Q: The target is a helix-turn-helix domain-containing protein from Acinetobacter: MLDKKFFNTPLGLKHILAYELYVTHGLYQKDIAKFLGCSNNTVANYVKKLNKYKHLNDFKVLIEAKSDQVKDALIQINNSTNFPIS

The starting antibody Fv, numbered sequentially along each chain, is: VH: QVQLQQSGPRLVRPSQTLSLTCAISGDSLTSDFIYWNWIRQSPSRGLEWLGYTDVDGSFGNDYAVSVKSRITVNPDTSRNQFTLQLNSVTPEDTALYYCARAVLHTVFDYWGQGTLVTVSS VL: QSALTQPASVSGSPGQSITISCTGTSSDIGAYNEVSWYQQHPDKAPKVLLYYVGIRASGVSSRFSGSKSGNTASLTISGLQAEDQADYHCSSKTTSGQIVFGGGTKLTVL

The predicted pose of the binder on its target:
């Protein structure tokens, strides 16, 4: 059962970011883990947990509702590569 | 700031090994989110991705199917550089070779100056 | 290798808008939002314009925009300028982890 209120929490957002960055945007889990501040195994578990809902219309609506946060994550990662040494 | 400087021979005989080096300044071979790539360009095939390394290596080196049996990309952290080794070359390997930095392995934001390699007897 | 299909050439006049298409399959353009666009002037290395479909690289003019529908990505250049005359390449990641490029499009500004 999809728990919609969970995905309005910071931990819920991390699950959506892990899923979308891996499944939709094709990032490697090690890079996602570095961005989210967790282990590779944690990213794999988040993706696995959400993957079982991928066919549900409610899940597709939820993913679309978080699309701006996913885009912001991609921009933040790209910007971080421009700061370490000028 | 980030600069990729290529070196290596411009003429290679068929059946020999093509070896090129890419030296990095303004960044580290070990930087997070960065993948170090070789890409070549020819009139007949356009841009063609060859492979990458991310030093970590554990998820790491991946190569184009067309060259996978002949290619190695090796990092050298002590010199902050990485190399392309392409074995058993033929005239079809004649191309302009680039090294390139990729953010998240697909966004090629810095490129070397290019090295035109001719494979001919 | 041209796994992605681009028109060989496109032309436009200064001030006009043009669109360059990049068509793949459900195993590349249709699978992931890992679509990038590169500008290449003669005798120069490619320069990234857009990544992840439509996010502009640092310092790239807002005249460049990108979108994707199904298996086709599009680069739109508005307000064409003479310096936009160049080759344009698209790229994508496949479901097998390969990176593929389009054959390139020569843009002529008339």
């Amino acid at each position: 059962m999809l728990d919609k209120k969970f995905f309005n929490t910071p931990l819920g957002l991390k699950h959506i970011l892990a899923y979308e960055l891996y499944v939709t945007h094709g990032l490697y889990q090690k890079d996602i883990a570095k961005f989210l501040g967790c282990s590779n195994n944690t990213v794999a578990n988040y993706v696995k947990k959400l993957n079982k809902y991928k066919h549900l219309n409610d899940f597709k609506v939820l993913i679309e509702a978080k699309s701006d946060q996913v885009k912001d994550a991609l921009i933040q990662i790209n910007n971080s590569t421009n700061f370490p040494i000028s | 700031q980030v600069q990729l400087q290529q070196s290596g021979p411009r003429l290679v005989r068929p059946s020999q090994t093509l070896s090129l080096t890419c030296a990095i300044s303004g960044d580290s071979l070990t930087s997070d989110f960065i993948y170090w790539n070789w890409i070549r360009q020819s009139p007949s095939r356009g841009l063609e991705w060859l492979g990458y390394t991310d030093v970590d290596g554990s998820f790491g080196n991946d190569y184009a199917v067309s060259v996978k049996s002949r290619i190695t990309v090796n990092p050298d952290t002590s010199r902050n550089q990485f190399t392309l080794q392409l074995n058993s070359v033929t005239p079809e390997d004649t191309a302009l070779y680039y090294c390139a930095r990729a953010v998240l392995h697909t966004v090629f934001d810095y490129w070397g100056q290019g090295t035109l390699v001719t494979v001919s007897s | 290798q041209s796994a992605l299909t681009q028109p060989a050439s496109v032309s436009g006049s200064p001030g006009q808008s043009i669109t360059i298409s990049c068509t793949g399959t459900s195993s590349d353009i249709g699978a992931y939002n890992e679509v990038s666009w590169y500008q290449q002037h003669p005798d120069k290395a490619p320069k990234v314009l857009l990544y992840y479909v439509g996010i502009r690289a640092s310092g790239v003019s807002s005249r460049f925009s990108g979108s994707k529908s199904g298996n086709t990505a599009s680069l739109t250049i508005s307000g064409l300028q003479a310096e936009d005359q160049a080759d344009y390449h698209c790229s994508s990641k496949t479901t097998s982890g390969q990176i593929v490029f389009g054959g390139g499009t020569k843009l002529t500004v008339l």

A: All structures and binding outcomes here are a model's predictions; none comes from an experiment.

Q: Heavy V103 rests against target T81, and light I55 against target K71, L74 and I75. How would heavy V103→E/light I55→H change engagement?

A: It weakens predicted engagement, and the model cannot place the variant reliably. Both swaps put polar groups where hydrophobic ones fit, so either could be responsible.

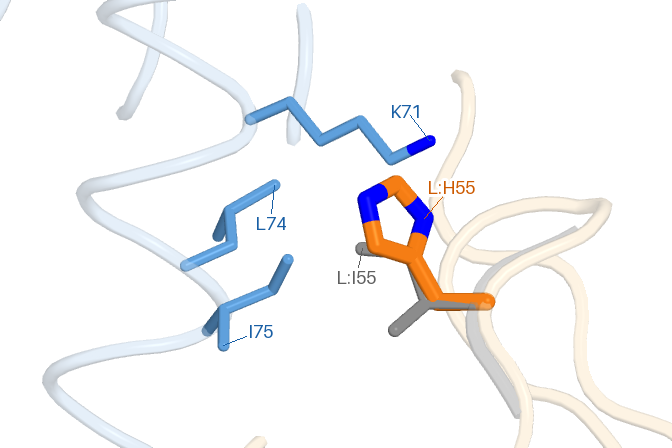
Light I55→H overlaid on the parent's pose by target K71, L74 and I75, with the old side chain gray, the new one orange and target residues blue. These views use one predicted model apiece and draw its polar contacts as dashes; only those that persist from model to model count as bonds in the text.

Q: Heavy Y35 lies against target Y28, K30 and D31, hydrogen bonding to D31. Does binding survive heavy Y35→Q intact?

A: No, predicted binding weakens, with no dependable pose. Glutamine can hydrogen bond, but probably cannot replace a broad ring that also positions a hydroxyl.

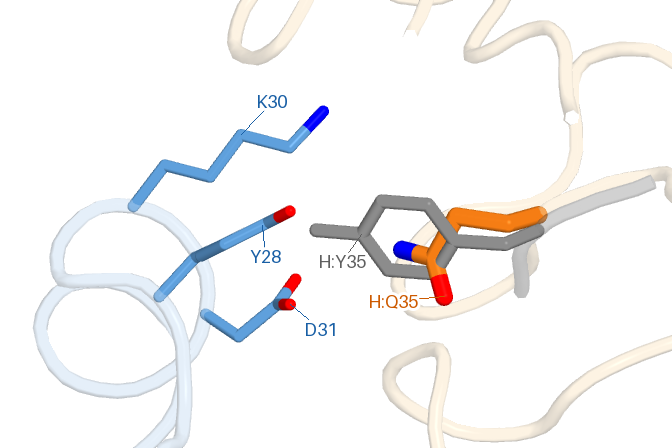
Heavy Y35→Q overlaid on the parent's pose, with target Y28, K30 and D31.

Q: Light N33 touches target H25 and shares a backbone hydrogen bond with target T24, while light K93 bonds to the backbone of target G26. Is light N33→T/K93→L a gain or a loss?

A: Seemingly a loss, as modelled, and the new contacts are uncertain. Leucine cannot donate lysine's hydrogen bond, though threonine may also disturb its loop.

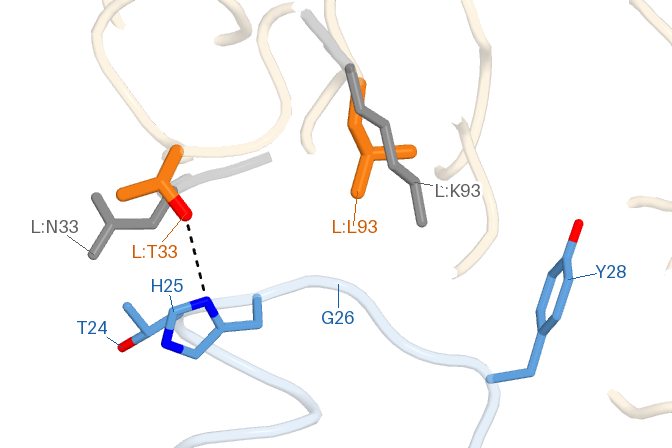
Light N33→T/K93→L beside target T24, H25, G26 and Y28.

Q: Heavy F33 nestles among target D31, K34, F35, I77 and T81, the last also touching heavy V103. What would heavy F33→H/V103→L do to engagement?

A: It weakens in the prediction, and no clear pose emerges. Histidine may be too small and polar for that pocket, or leucine may crowd target T81.

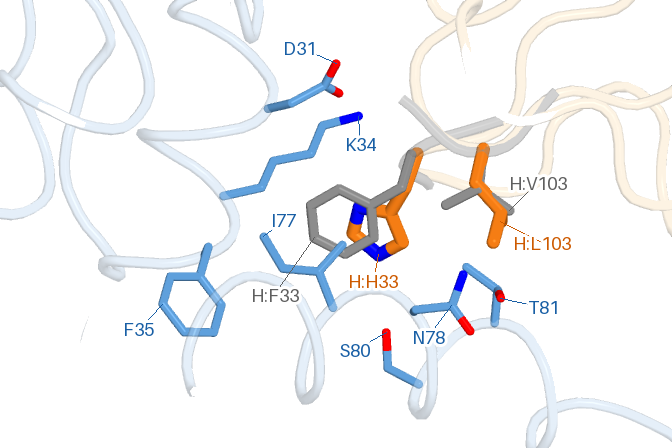
Heavy F33→H/V103→L overlaid on the parent's pose, near target D31, K34, F35, I77 and T81.

Q: Light Y32 covers target G26, and heavy Y35 spans target Y28, K30 and D31. Does binding withstand heavy Y35→A/light Y32→F?

A: No, it is expected to weaken, and the placement is unresolved. Alanine, which removes both ring and hydroxyl, is the likelier cause, but this round does not separate the swaps.

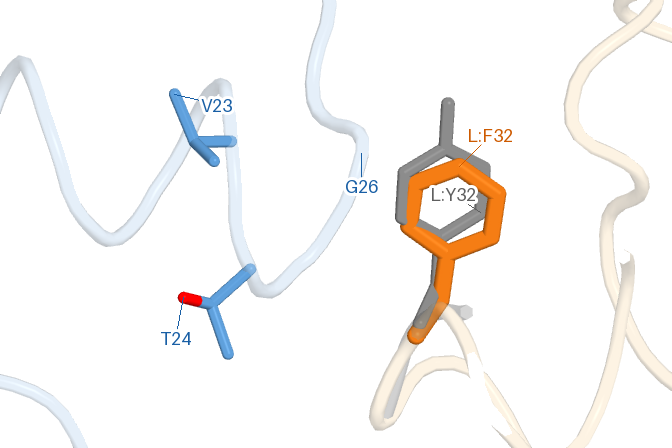
Light Y32→F overlaid on the parent's pose, near target V23, T24 and G26.

Q: Light Y51, a framework residue, meets target N78, while heavy F33 fills the pocket by target F35. Does heavy F33→L/light Y51→S help or hurt?

A: It seems to hurt predicted binding, leaving no trustworthy pose. Replacing two aromatic rings with smaller groups plausibly loosens the fit against the target's helices.

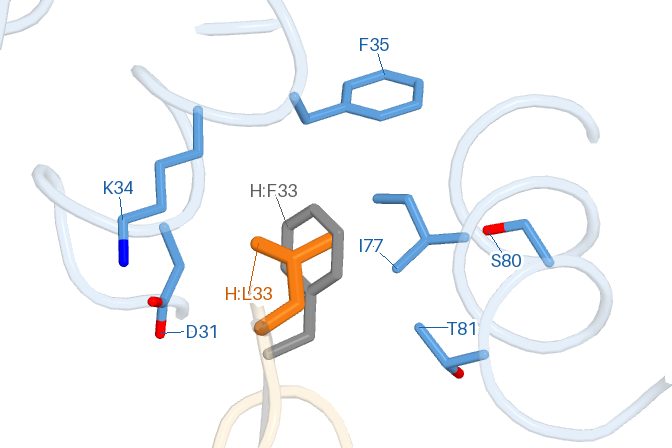
Heavy F33→L among target D31, K34, F35, I77, S80 and T81.

Q: Heavy H105 leans on target Y28, and light Y32 on target G26. How would heavy H105→R/light Y32→G affect engagement?

A: Modelled engagement is about unchanged, so the parent sequence stays. The pose shifts: arginine grazes target G26 and L27, glycine makes no lasting contact, and light K93 loses its bond to target G26. The contacts do not explain why this costs so little.

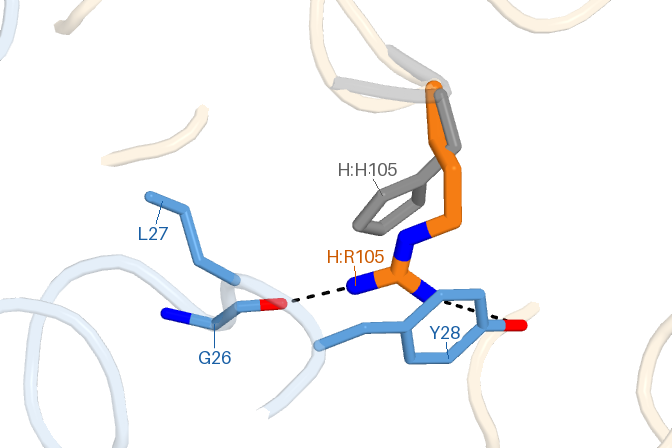
Heavy H105→R near target G26, L27 and Y28.

Q: Heavy F59 lies along target K30, and heavy F33 sits by target F35 and I77. Does binding hold up under heavy F33→L/F59→D?

A: No, computed binding weakens, without a settled pose. Aspartate could in principle pair with the lysine, but any such benefit apparently fails to offset losing both rings.

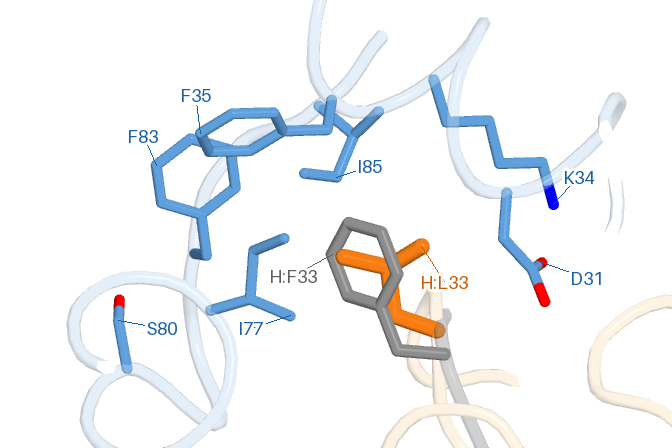
Heavy F33→L with target D31, K34, F35, I77, S80, F83 and I85.

Q: Light G54 has no regular partner, and light K93 bonds to the backbone of target G26. Is light G54→D/K93→R a gain or a loss?

A: A predicted gain, and this becomes the parent sequence. Aspartate forms a salt bridge with target K71, arginine keeps the backbone bond, and light Y52 picks up target H25. The new charge pair may help, though neither swap is tested alone.

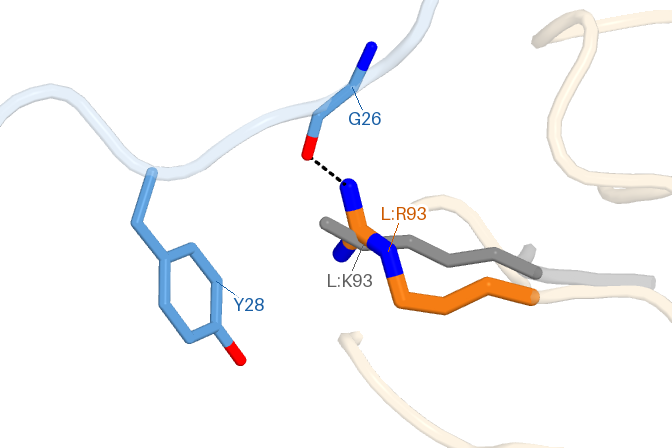
Light K93→R beside target G26 and Y28.

Q: Heavy I34 sits against target T81. How would heavy I34→R change engagement?

A: It weakens modelled engagement. Arginine only brushes target S80 and T81. Heavy V103 trades target T81 for N78, to which light Y51 gains a hydrogen bond, and light E34 loosens from target H25 and G26. A compact hydrophobic side chain probably seats this helix better.

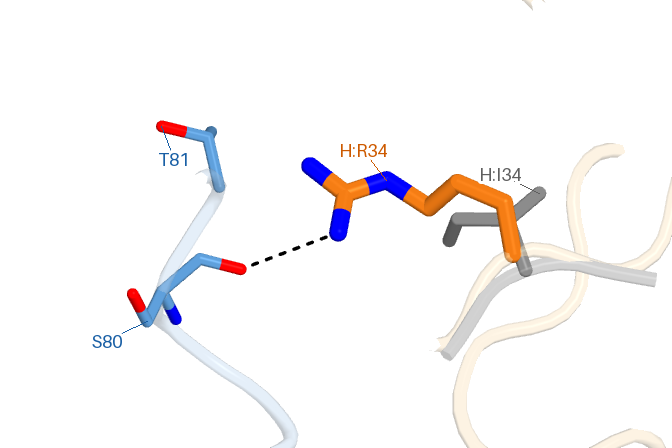
Heavy I34→R near target S80 and T81.

Q: Heavy D32 forms a salt bridge with target K34, and light N33 holds target T24 and H25. Does binding survive heavy D32→I/light N33→D?

A: No, predicted binding falls sharply, and the variant cannot be placed with confidence. Isoleucine cannot pair with lysine's charge, and a new acid may be unwelcome at the end of the target helix.

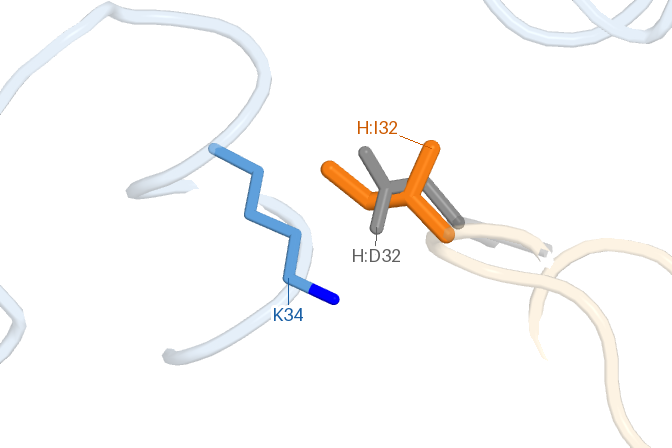
Heavy D32→I overlaid on the parent's pose, beside target K34.

Q: Heavy Y35 contacts target Y28, K30 and D31, while light D54 pairs with target K71. Is heavy Y35→V/light D54→E better or worse for binding?

A: Far worse, by prediction, with no reliable contacts to inspect. Glutamate keeps the charge, so suspicion falls mainly on valine, which lacks tyrosine's reach and hydroxyl.

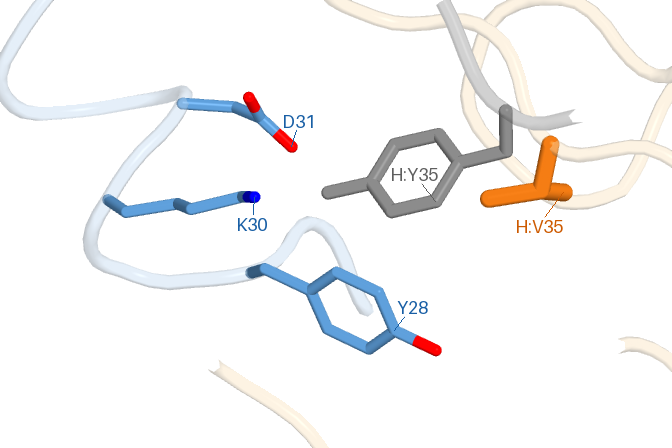
Heavy Y35→V with target Y28, K30 and D31.

Q: Heavy V55 makes no consistent contact, and light Y52 presses on target H25, L27 and L74. What would heavy V55→Y/light Y52→N do to engagement?

A: It strengthens predicted engagement, and both swaps carry forward. The new tyrosine skims target K34, while asparagine hydrogen bonds to target H25 and still meets L74. Light N33 and R93 gain packing against target T24 and Y28, respectively. A smaller polar residue may let the light chain settle closer, though the credit cannot be divided.

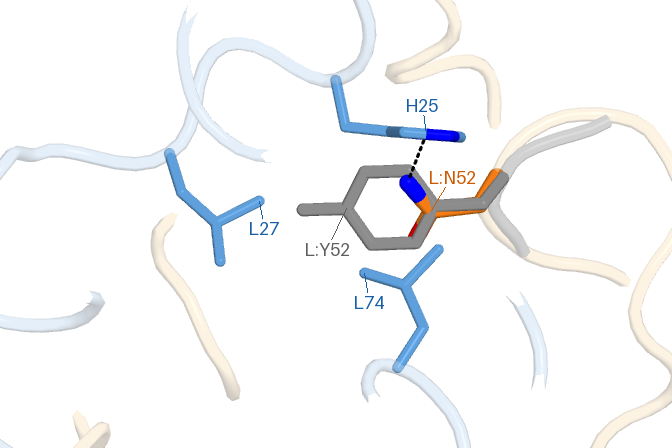
Light Y52→N beside target H25, L27 and L74.

Q: Light E34 now only grazes target H25 and G26. Does binding come through light E34→S intact?

A: Yes, and it is predicted to improve, so serine joins the parent sequence. It hardly touches target H25, but heavy H105 gains a hydrogen bond to target Y28, light N33 adds a backbone bond to target H25, and light R93 closes against target G26. Removing a long, unpaired acid probably lets its neighbours fit better.

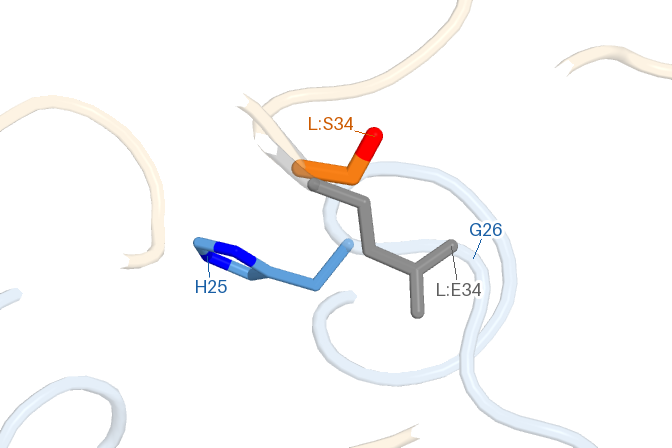
Light E34→S near target H25 and G26.

Q: Heavy Y35 now hydrogen bonds to target K30 and D31 and rests on target Y28, which heavy Y52 just reaches. Is heavy Y35→K/Y52→W a gain or a loss?

A: Seemingly a loss in the model. Both new residues meet target Y28 and lysine forms a salt bridge with target D31, but that position lets go of target K30. Heavy H105 loses its bond to target Y28, and light R93 its packing on target G26. A charge pair apparently cannot make up for that, though tryptophan's bulk may contribute.

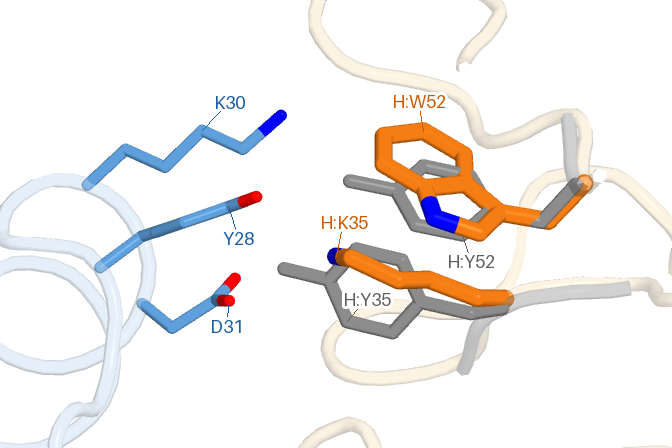
Heavy Y35→K/Y52→W with target Y28, K30 and D31.

Q: Heavy F33 is surrounded by target D31, K34, F35, I77, T81 and N82. How would heavy F33→Y change engagement?

A: It strengthens computed engagement and is kept. Tyrosine retains all those contacts except target N82 and hydrogen bonds to the backbone of target F35, while heavy L104 gains contact with target D31. The hydroxyl likely anchors a ring that already suits the pocket.

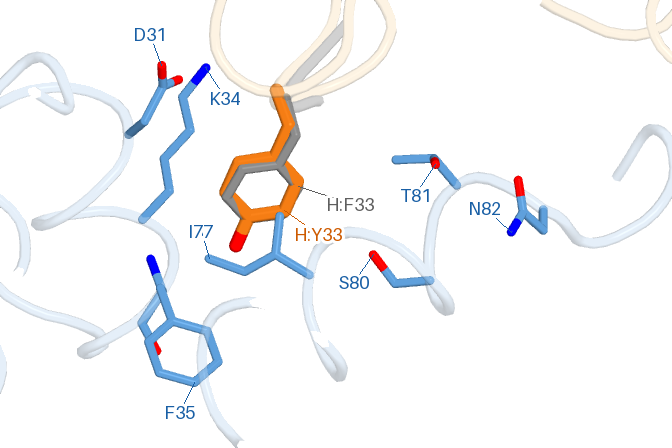
Heavy F33→Y among target D31, K34, F35, I77, T81 and N82.

Q: Heavy R101 hydrogen bonds to the backbone and side chain of target T81, and heavy Y35 to target K30 and D31. Does binding survive heavy Y35→W/R101→Y intact?

A: No, it is predicted to weaken greatly, with no convincing pose. Tryptophan is bulkier and lacks the hydroxyl, and tyrosine is unlikely to reproduce arginine's bonds, so both sites may suffer.

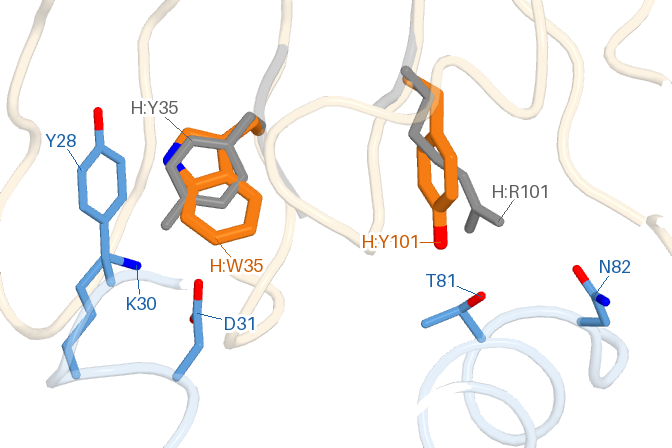
Heavy Y35→W/R101→Y overlaid on the parent's pose, with target Y28, K30, D31, T81 and N82.

Q: Heavy D27 has no stable contact, and light Y32 lies over target H25 and G26. Is heavy D27→T/light Y32→F a gain or a loss?

A: Seemingly neither; the prediction is a wash, and the parent sequence stands. Threonine brushes target I85, and phenylalanine keeps both contacts, suggesting that this hydroxyl is dispensable.

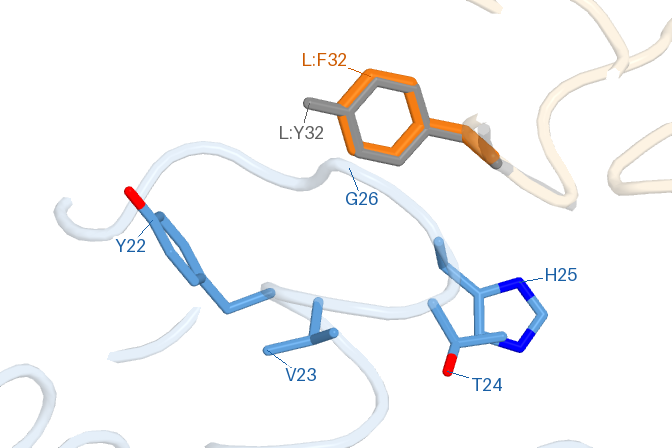
Light Y32→F near target Y22, V23, T24, H25 and G26.

Q: Which variant ranks highest overall?

A: The one carrying heavy F33→Y/V55→Y and light E34→S/Y52→N/G54→D/K93→R, predicted to bind far better than the start: VH: QVQLQQSGPRLVRPSQTLSLTCAISGDSLTSDYIYWNWIRQSPSRGLEWLGYTDYDGSFGNDYAVSVKSRITVNPDTSRNQFTLQLNSVTPEDTALYYCARAVLHTVFDYWGQGTLVTVSS VL: QSALTQPASVSGSPGQSITISCTGTSSDIGAYNSVSWYQQHPDKAPKVLLYNVDIRASGVSSRFSGSKSGNTASLTISGLQAEDQADYHCSSRTTSGQIVFGGGTKLTVL

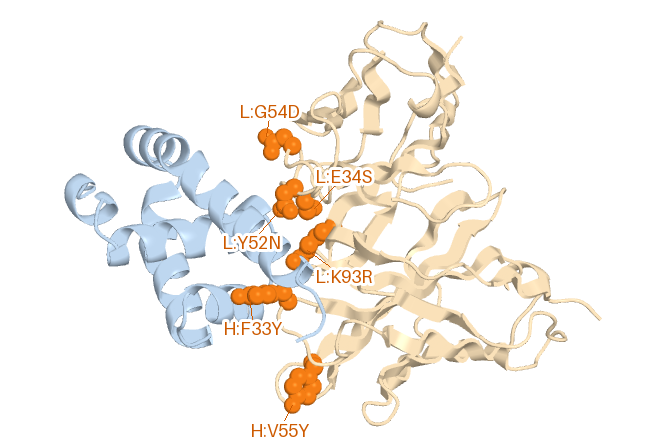
The final complex, with the target pale blue, the binder pale orange and side chains that differ from the start as orange spheres.

Q: What does this target want from a binder?

A: The predictions favor tyrosines at heavy 33 and 35, the first filling the pocket by target F35 and I77, the second bonding to target K30 and D31. Around them, acidic heavy D32, D54 and D56 pair with target K30 or K34. Hydrophobic heavy I34, V103 and L104 meet the helix bearing target I77 and T81, and heavy R101 supplies hydrogen bonds there.

On the light chain, they favor small polar residues at 33, 34 and 52 near target H25, a hydrogen bond donor such as R93 for the backbone of target G26, and hydrophobic I55 against target L74 and I75. Light 32 appears tolerant. The salt bridge from light D54 is absent from the final predicted interface, so its value is uncertain.

They disfavor replacing heavy Y35 or putting arginine at heavy 34. On the less direct evidence of paired swaps, they also disfavor shrinking heavy 33 or giving up the polar bonds of heavy D32, heavy R101 and light 93.